The target is an AsnC family transcriptional regulator from the Terrabacteria group. Its site combines a helical surface, hydrophobic in the middle and flanked by charges, with a loop and an exposed strand edge.

Target sequence: MVKSLVDYKLDDTDRVLLELLQQEAHLSNVDLARRINLSPPATHARVKRLEEAGIIERYVTILNKDRLGFDLLCFIYVGMNAHQRKHIDFFQEKVVRMPEVLECHHVTGEYDYILKVLLKNSHDLKTFIVENLSALPSVTRIQTSVSYGEVKSSTALPIQKEEL

Starting nanobody (VHH): QVQLQESGGGLVQPGGSLRLSCAASGSIGRFLLMGWYRQTPGNQRELVATITDEGNIKYADSLKGRFTISRENAENTVYLQMNSLKPEDTAIYYCKYAELGENGGIEGYWGQGTQVTVSS

This is the structural model for those sequences.
């Protein structure tokens, strides 16, 4: 049975706190407390409760890929042998260890997986596709779409109701 | 369509050698990768060795030094020289060929497999 967020009874202060953390996770506990009009100890307790409940899963830093020289963002569609779709441990095990792969989704439709891959250039893309993906057992088709640009990229969940 | 013809499998004594070959024919596109994979009963197919259009070669770590892959450029043919064969090398060996398709995608093809048996 899947538990919903509603079963954990977030109050309005929790929702504001989560919104702040999704935008500015680096804020000190003192600064957070100031923003939500609570004492630092009360703020700390709320954040810890949200972490212990699993509502806050983890904290990560978002880096600027362009300034670090990752010029090529691609979506790679991978098709596999029909007999191996049932037991795909090996493909998934290999893919999760590939640092070039930012996301891998097992999907419905014509292809079995969609990979979001970040690379420095087209030579690295060819090497990755031919040597790292095509060489994997069961991979039979690969189609690549190069991103011209990210129109939207967000990790923030919509936990507050927006006004009309 | 691409057809793959595998040959060179068979029965061999421990310590012996075999040379597998695989030739691609038919409506051949632009070569990208050929290689050898093997499968034992109840297990997933595993990589043995691959060679790319740029000549880059990859081997499974456990087989390093005993097996050699080579390619005959003019014939779209790949060979696997297997030396110092052990009973653990007993498997069906499959050839894989991958090419660049007309729409810029990659299409892969498998051979029917050839049995290699290492037994005294």
């Amino acid at each position: 049975m899947v538990k919903s967020l509603v079963d954990y009874k977030l109050d309005d202060t929790d929702r504001v706190l989560l919104e702040l953390l999704q935008q500015e996770a680096h804020l000190s506990n003192v600064d957070l407390a100031r923003r939500i009009n609570l004492s630092p100890p009360a703020t700390h307790a709320r954040v810890k409760r949200l972490e212990e409940a699993g509502i806050i899963e983890r904290y990560v830093t978002i880096l600027n890929k362009d300034r670090l020289g990752f010029d090529l963002l691609c979506f790679i569609y991978v098709g596999m042998n029909a007999h191996q779709r049932k037991h795909i441990d090996f493909f998934q095990e290999k893919v999760v260890r590939m640092p070039e792969v930012l996301e891998c989704h097992h999907v419905t439709g014509e292809y079995d997986y969609i990979l979001k891959v970040l690379l420095k250039n087209s030579h690295d893309l060819k090497t990755f596709i031919v040597e790292n993906l095509s060489a994997l057992p069961s991979v039979t088709r690969i189609q690549t779409s190069v991103s011209y640009g990210e129109v939207k990229s967000s990790t923030a969940l919509p936990i507050q109701k927006e006004e009309l | 369509q691409v057809q793959l013809q595998e040959s060179g499998g068979g029965l061999v004594q421990p310590g012996g050698s075999l040379r597998l070959s695989c030739a691609a024919s038919g409506s051949i596109g632009r070569f990208l990768l050929m290689g050898w994979y093997r499968q034992t009963p109840g297990n997933q197919r595993e990589l043995v060795a691959t060679i790319t259009d740029e000549g880059n070669i990859k081997y499974a770590d456990s087989l390093k030094g005993r097996f050699t892959i080579s390619r005959e450029n003019a014939e779209n043919t790949v060979y696997l020289q297997m030396n110092s064969l052990k009973p653990e090398d007993t498997a069906i060996y499959y050839c894989k060929y991958a090419e660049l398709g007309e729409n810029g995608g990659i299409e892969g093809y498998w051979g029917q497999g050839t049995q290699v048996t290492v037994s005294s």

Numbering runs sequentially along each chain, not by an antibody scheme. Initially, binder Leu32, Leu33 and Thr52 gather around target Val130, CDR2 meets target Lys126 and Glu131, and CDR3 pairs with the target strand at Thr140 and Ile142.

All structures here are computed, and each swap's effect is inferred from those predictions rather than measured. Each variant is built on, and compared with, the best design so far: the reference.

## Variant 1: p.Asp53Glu

Binder Asp53, in CDR2, forms a salt bridge with target Lys126. For p.Asp53Glu, the model expects binding to fall. The binder can no longer be placed confidently. Since glutamate keeps the charge but adds a methylene, reach probably matters here as well as charge.

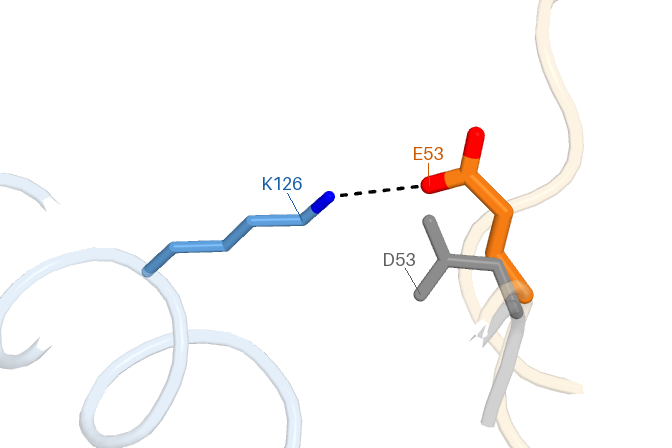
The swap p.Asp53Glu is shown beside target Lys126, with the old side chain gray, the new one orange and target residues blue. Here and below, any dashes link polar atoms that lie close in one sampled model; some don't hold up in repeat predictions, and the text doesn't count them.

## Variant 2: p.Glu107Gln

Binder Glu107, in CDR3, rests against target Arg141. Taken on its own, p.Glu107Gln appears binding-neutral in the prediction. Glutamine only grazes target Thr140 and Arg141, suggesting that the original contact contributes little in this background. The reference keeps glutamate.

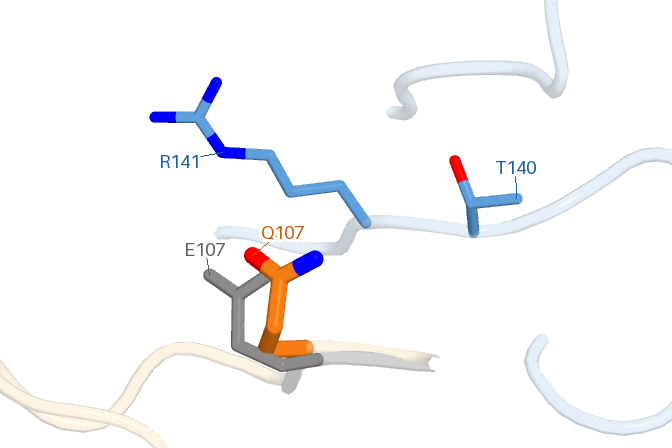
Target Thr140 and Arg141 are drawn around p.Glu107Gln.

## Variant 3: p.Ile106Leu + p.Gly108Ala

Binder Ile106 touches target Ile129 and Ile142 and shares a backbone hydrogen bond with the latter, while binder Gly108 bonds likewise to target Thr140. With these two swaps, predicted affinity rises, and the variant becomes the reference.

Both backbone bonds survive. Leucine contacts target Ser134 and Ile142, and alanine adds packing against target Thr140. A snugger fit along the strand is plausible, though neither swap can be credited separately.

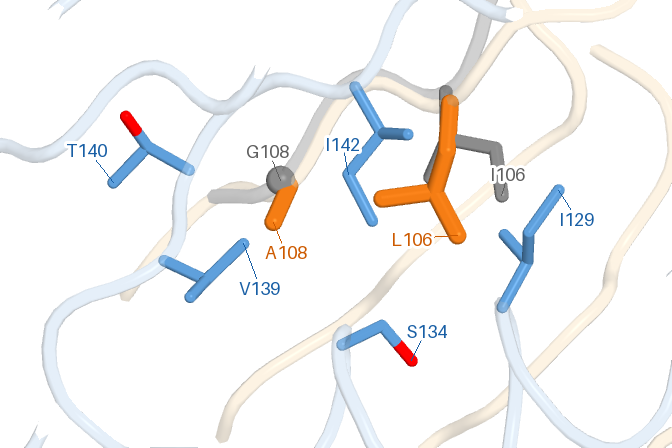
The pair p.Ile106Leu + p.Gly108Ala appears with target Ile129, Ser134, Thr140 and Ile142.

## Variant 4: p.Asp53Tyr

An aromatic ring replaces the binder carboxylate that pairs with target Lys126. For p.Asp53Tyr, the model expects binding to fall sharply. No reliable pose emerges, so lost charge and added bulk are only likely explanations.

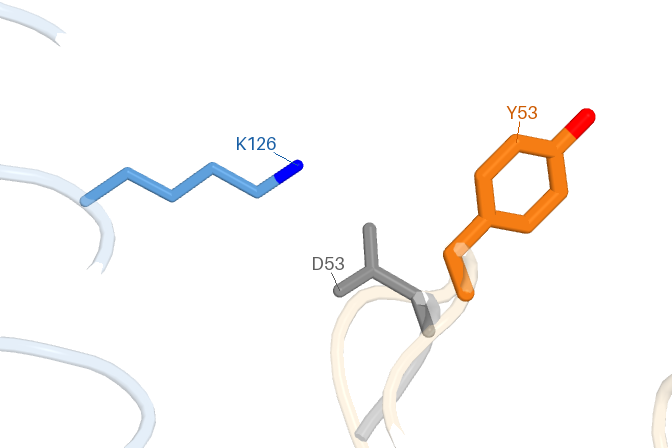
Target Lys126 is drawn next to p.Asp53Tyr.

## Variant 5: p.Glu54Asp

Binder Glu54 also forms a salt bridge with target Lys126. By itself, p.Glu54Asp appears to disfavor binding in the model. The bridge persists, but binder framework residue Gln44 loses contact with target His87. Perhaps the shorter acid keeps its partner only through a small adjustment of the binder.

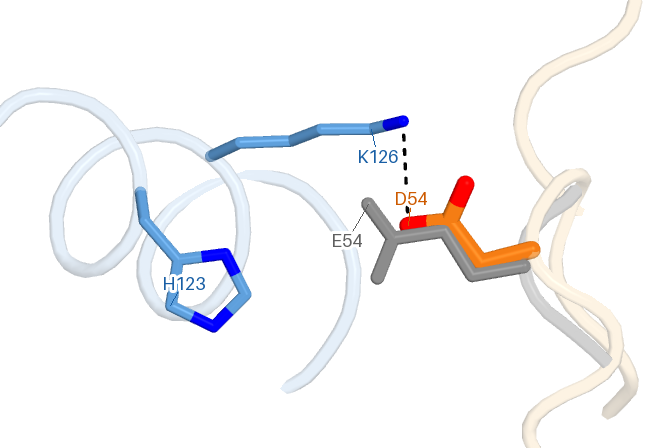
This view shows p.Glu54Asp with target His123 and Lys126.

## Variant 6: p.Leu106Gly

Binder Leu106 lies against target Ser134 and Ile142, within the strand pairing. Once p.Leu106Gly removes its side chain, predicted affinity falls steeply. The model cannot settle on a pose. Glycine can still make backbone bonds, so missing hydrophobic bulk and extra flexibility are the likely costs.

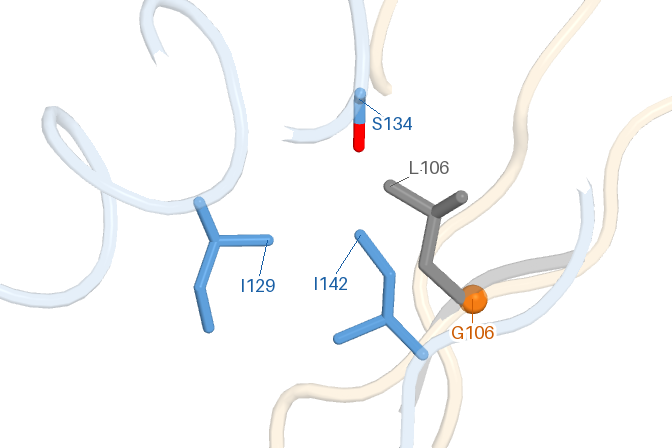
Target Ile129, Ser134 and Ile142 surround p.Leu106Gly.

## Variant 7: p.Asn56Arg

Binder Asn56, in CDR2, touches and hydrogen-bonds to target Glu131. For p.Asn56Arg, the model expects binding to rise, and the swap joins the reference. Arginine lies along the same glutamate and forms a salt bridge with it. That charge pairing probably outweighs the lost contact between binder Gln44 and target His87.

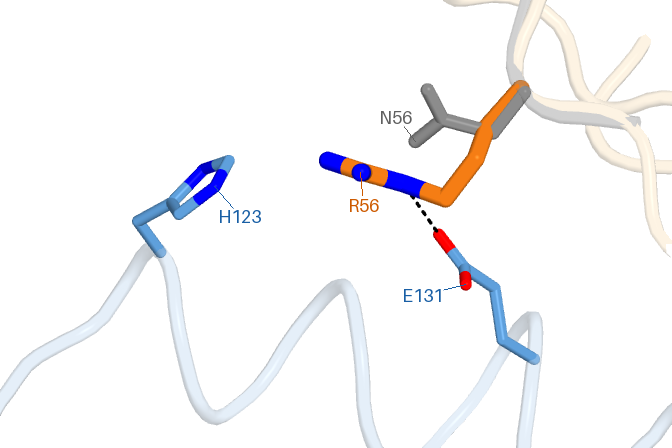
The swap p.Asn56Arg appears with target His123 and Glu131.

## Variant 8: p.Lys96Trp

Binder Lys96, in CDR3, hydrogen-bonds to the backbone of target Ser134, Leu136 and Val139. Taken alone, p.Lys96Trp is predicted to disfavor binding strongly. The binder's placement becomes uncertain. An ammonium group can donate to several carbonyls at once, an arrangement that a bulky indole presumably cannot reproduce.

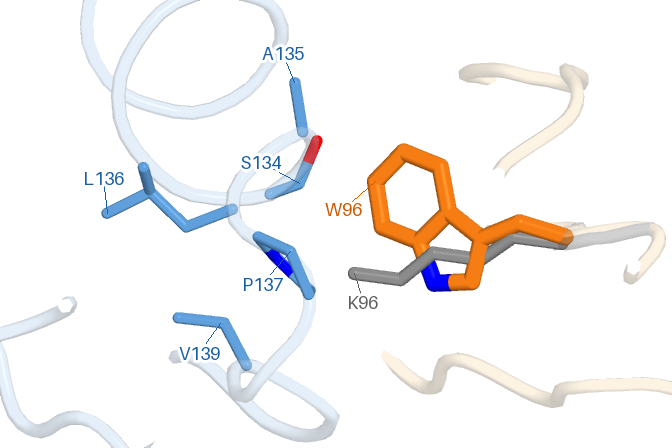
The p.Lys96Trp variant is laid onto the earlier design's pose, beside target Ser134, Leu136 and Val139.

## Variant 9: p.Asn103Asp

Binder Asn103, in CDR3, only brushes target Gln143. With p.Asn103Asp, predicted affinity holds steady. Aspartate gains a hydrogen bond to that glutamine, which may merely replace bonds to water. The swap is not carried forward.

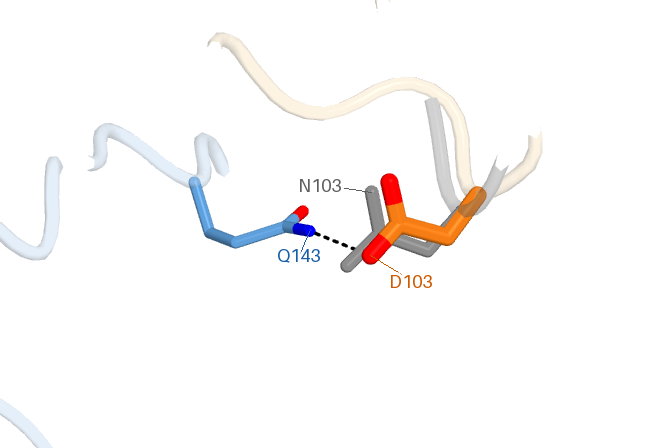
Target Gln143 is drawn beside p.Asn103Asp.

## Variant 10: p.Leu106Ile + p.Ala108Gly

Binder Leu106 contacts target Ser134 and Ile142, and binder Ala108 contacts target Thr140. For this return to the starting residues, the model expects binding to fall.

The backbone bonds remain, isoleucine trades target Ser134 for Ile129, and the packing against target Thr140 disappears. Binder Gln44 regains target His87, apparently without compensating. The leucine and alanine pair again seems the better fit, and it stays.

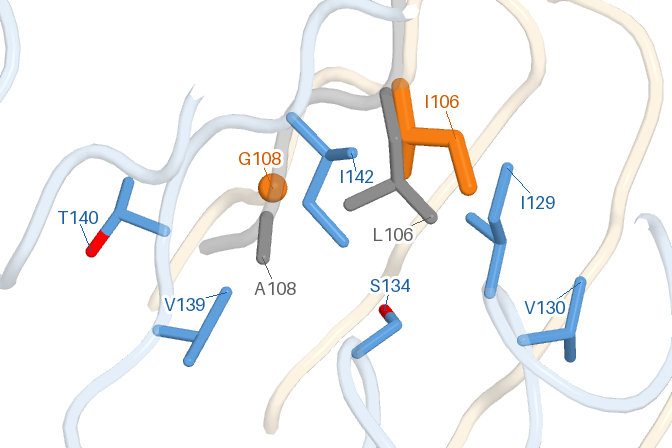
The pair p.Leu106Ile + p.Ala108Gly is shown with target Ile129, Ser134, Thr140 and Ile142.

## Variant 11: p.Leu33Ile + p.Asp53Phe

Binder Leu33, in CDR1, sits against target Val130, while binder Asp53 pairs with target Lys126. Taken together, these swaps appear to disfavor binding in the model.

Isoleucine keeps its contact, but phenylalanine finds no stable partner, and binder Thr52 comes away from target Val130. The missing salt bridge is a reasonable suspect, although the two effects cannot be separated.

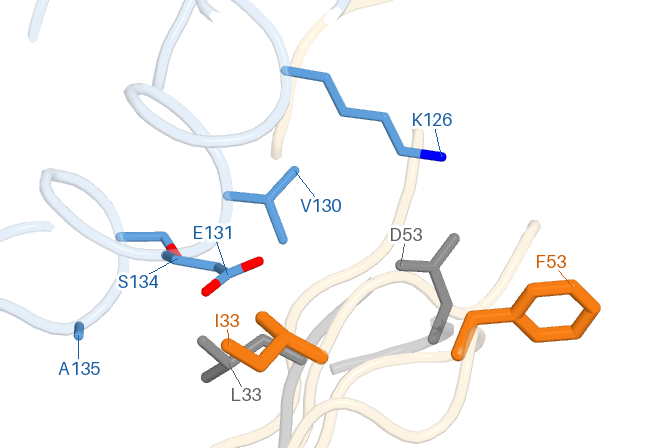
Target Lys126, Val130 and Glu131 accompany p.Leu33Ile + p.Asp53Phe.

## Variant 12: p.Gly105Val + p.Ala108Gly

Binder Gly105 scarcely reaches target Ile142 and Gln143, while binder Ala108 rests on target Thr140. With both swaps made, predicted affinity holds steady, so the reference stands.

Valine packs against target Gln143, and binder Glu107 gains a salt bridge with target Arg141. The new glycine keeps the backbone bond to target Thr140 but loses the packing. A gain and a loss may be cancelling.

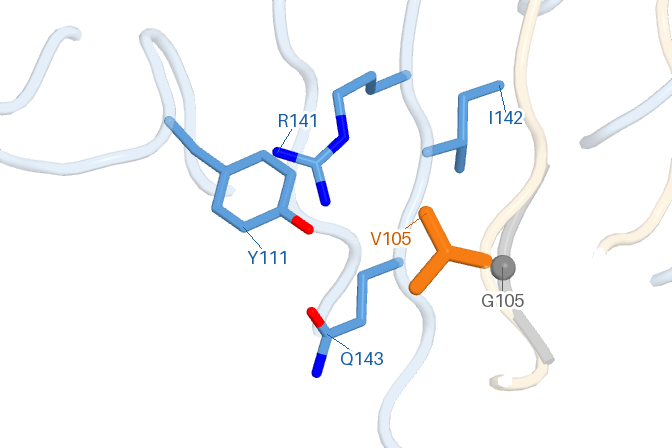
The swap p.Gly105Val is shown among target Tyr111, Arg141, Ile142 and Gln143.

## Variant 13: p.Asn103Leu

Binder Asn103 makes only glancing contact with target Gln143. For p.Asn103Leu, the model expects binding to fall. Leucine's contact is just as marginal, so contacts do not explain the result. Since aspartate is tolerated, this position may simply prefer a polar residue.

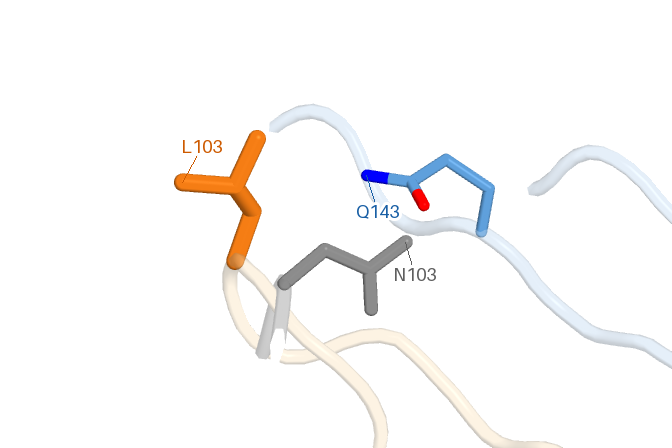
The old binder is laid onto the new pose to show p.Asn103Leu near target Gln143.

## Variant 14: p.Leu106Tyr

Binder Leu106 fits against target Ser134 and Ile142. On its own, p.Leu106Tyr is predicted to disfavor binding heavily.

Tyrosine keeps the backbone bond and touches target Lys126, Ile129 and Ile142, but the pose shifts. Binder Asn103 gains a hydrogen bond to target Gln143, while binder Tyr37 and Trp110 leave target Pro137, and binder Lys96 loses its bond to target Leu136. The ring seems too large to fit without disturbing the rest of the interface.

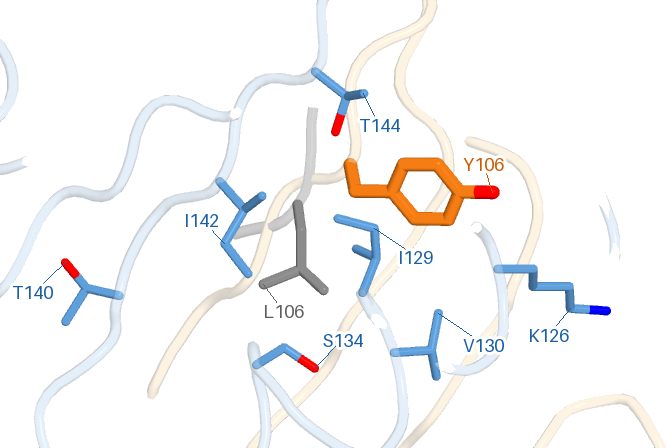
Target Lys126, Ile129, Ser134 and Ile142 are drawn around p.Leu106Tyr.

## Variant 15: p.Asp53Arg + p.Gly104Lys

Binder Asp53 bridges to target Lys126, and binder Gly104, in CDR3, skims target Gln143. When both become basic, predicted affinity falls sharply. Neither new side chain holds a consistent target contact, and binder Thr52 loses target Val130. Charge reversal beside the target lysine is a plausible cause, but p.Gly104Lys may contribute too.

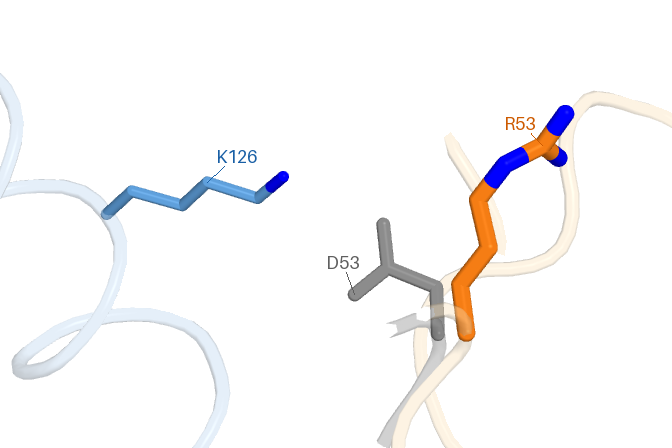
This view shows p.Asp53Arg with target Lys126.

## Variant 16: p.Gly105Ile

Binder Gly105 has no side chain and hardly meets target Ile142 and Gln143. For p.Gly105Ile, the model expects binding to rise, making this the reference.

Isoleucine packs against target Arg141 and Gln143, and binder Glu107 gains a salt bridge with that arginine. A beta-branched residue probably suits the extended backbone while covering more surface. This fits the idea that valine's benefit is masked in variant 12, without proving it.

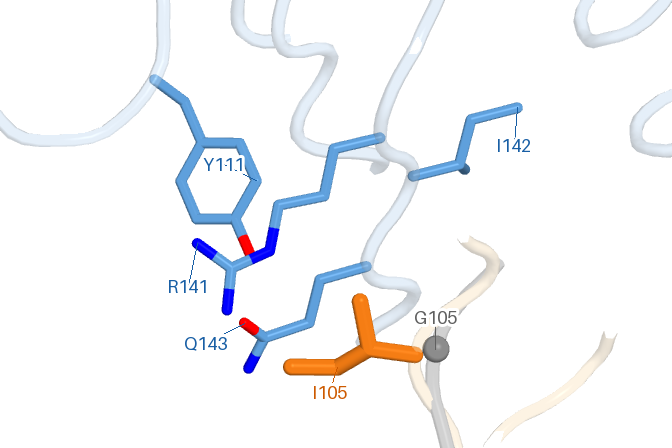
The swap p.Gly105Ile appears among target Tyr111, Arg141, Ile142 and Gln143.

## The resulting design

The overall best is variant 16, carrying p.Asn56Arg + p.Gly105Ile + p.Ile106Leu + p.Gly108Ala. Its predicted binding is far better than that of the starting design, although confidence in the modelled interface is moderate.

Final sequence: QVQLQESGGGLVQPGGSLRLSCAASGSIGRFLLMGWYRQTPGNQRELVATITDEGRIKYADSLKGRFTISRENAENTVYLQMNSLKPEDTAIYYCKYAELGENGILEAYWGQGTQVTVSS

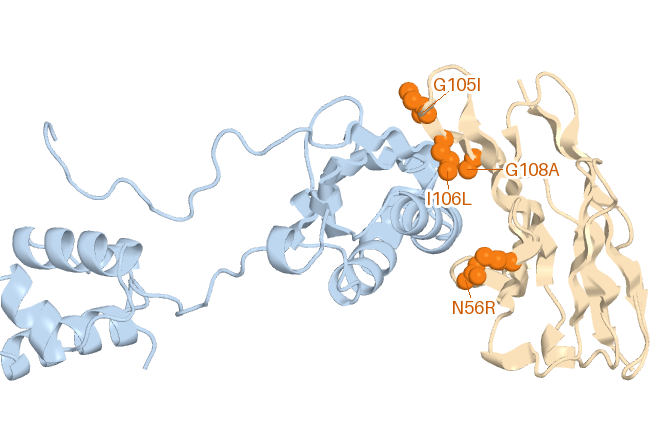
The whole final complex shows the target in pale blue, the binder in pale orange and side chains that differ from the start as orange spheres.

Along the target helix, the predictions favor matched charges around a hydrophobic center. That means binder Asp53 and Glu54, each at its own length, facing target Lys126, and binder Arg56 facing target Glu131. Binder Leu32, Leu33 and Thr52 cover target Val130, though none is tested alone.

At the target loop, they favor binder Lys96 bonding to the backbone, with binder Tyr37 and Trp110 against target Pro137. Along the strand, they favor backbone pairing supported by aliphatic side chains: branched Ile105, medium-sized Leu106 and small Ala108 on the binder.

The changes to avoid in the binder, by these predictions, are replacing Asp53, shortening Glu54, putting a bulky ring at 96, making 103 hydrophobic, and either emptying or overfilling 106.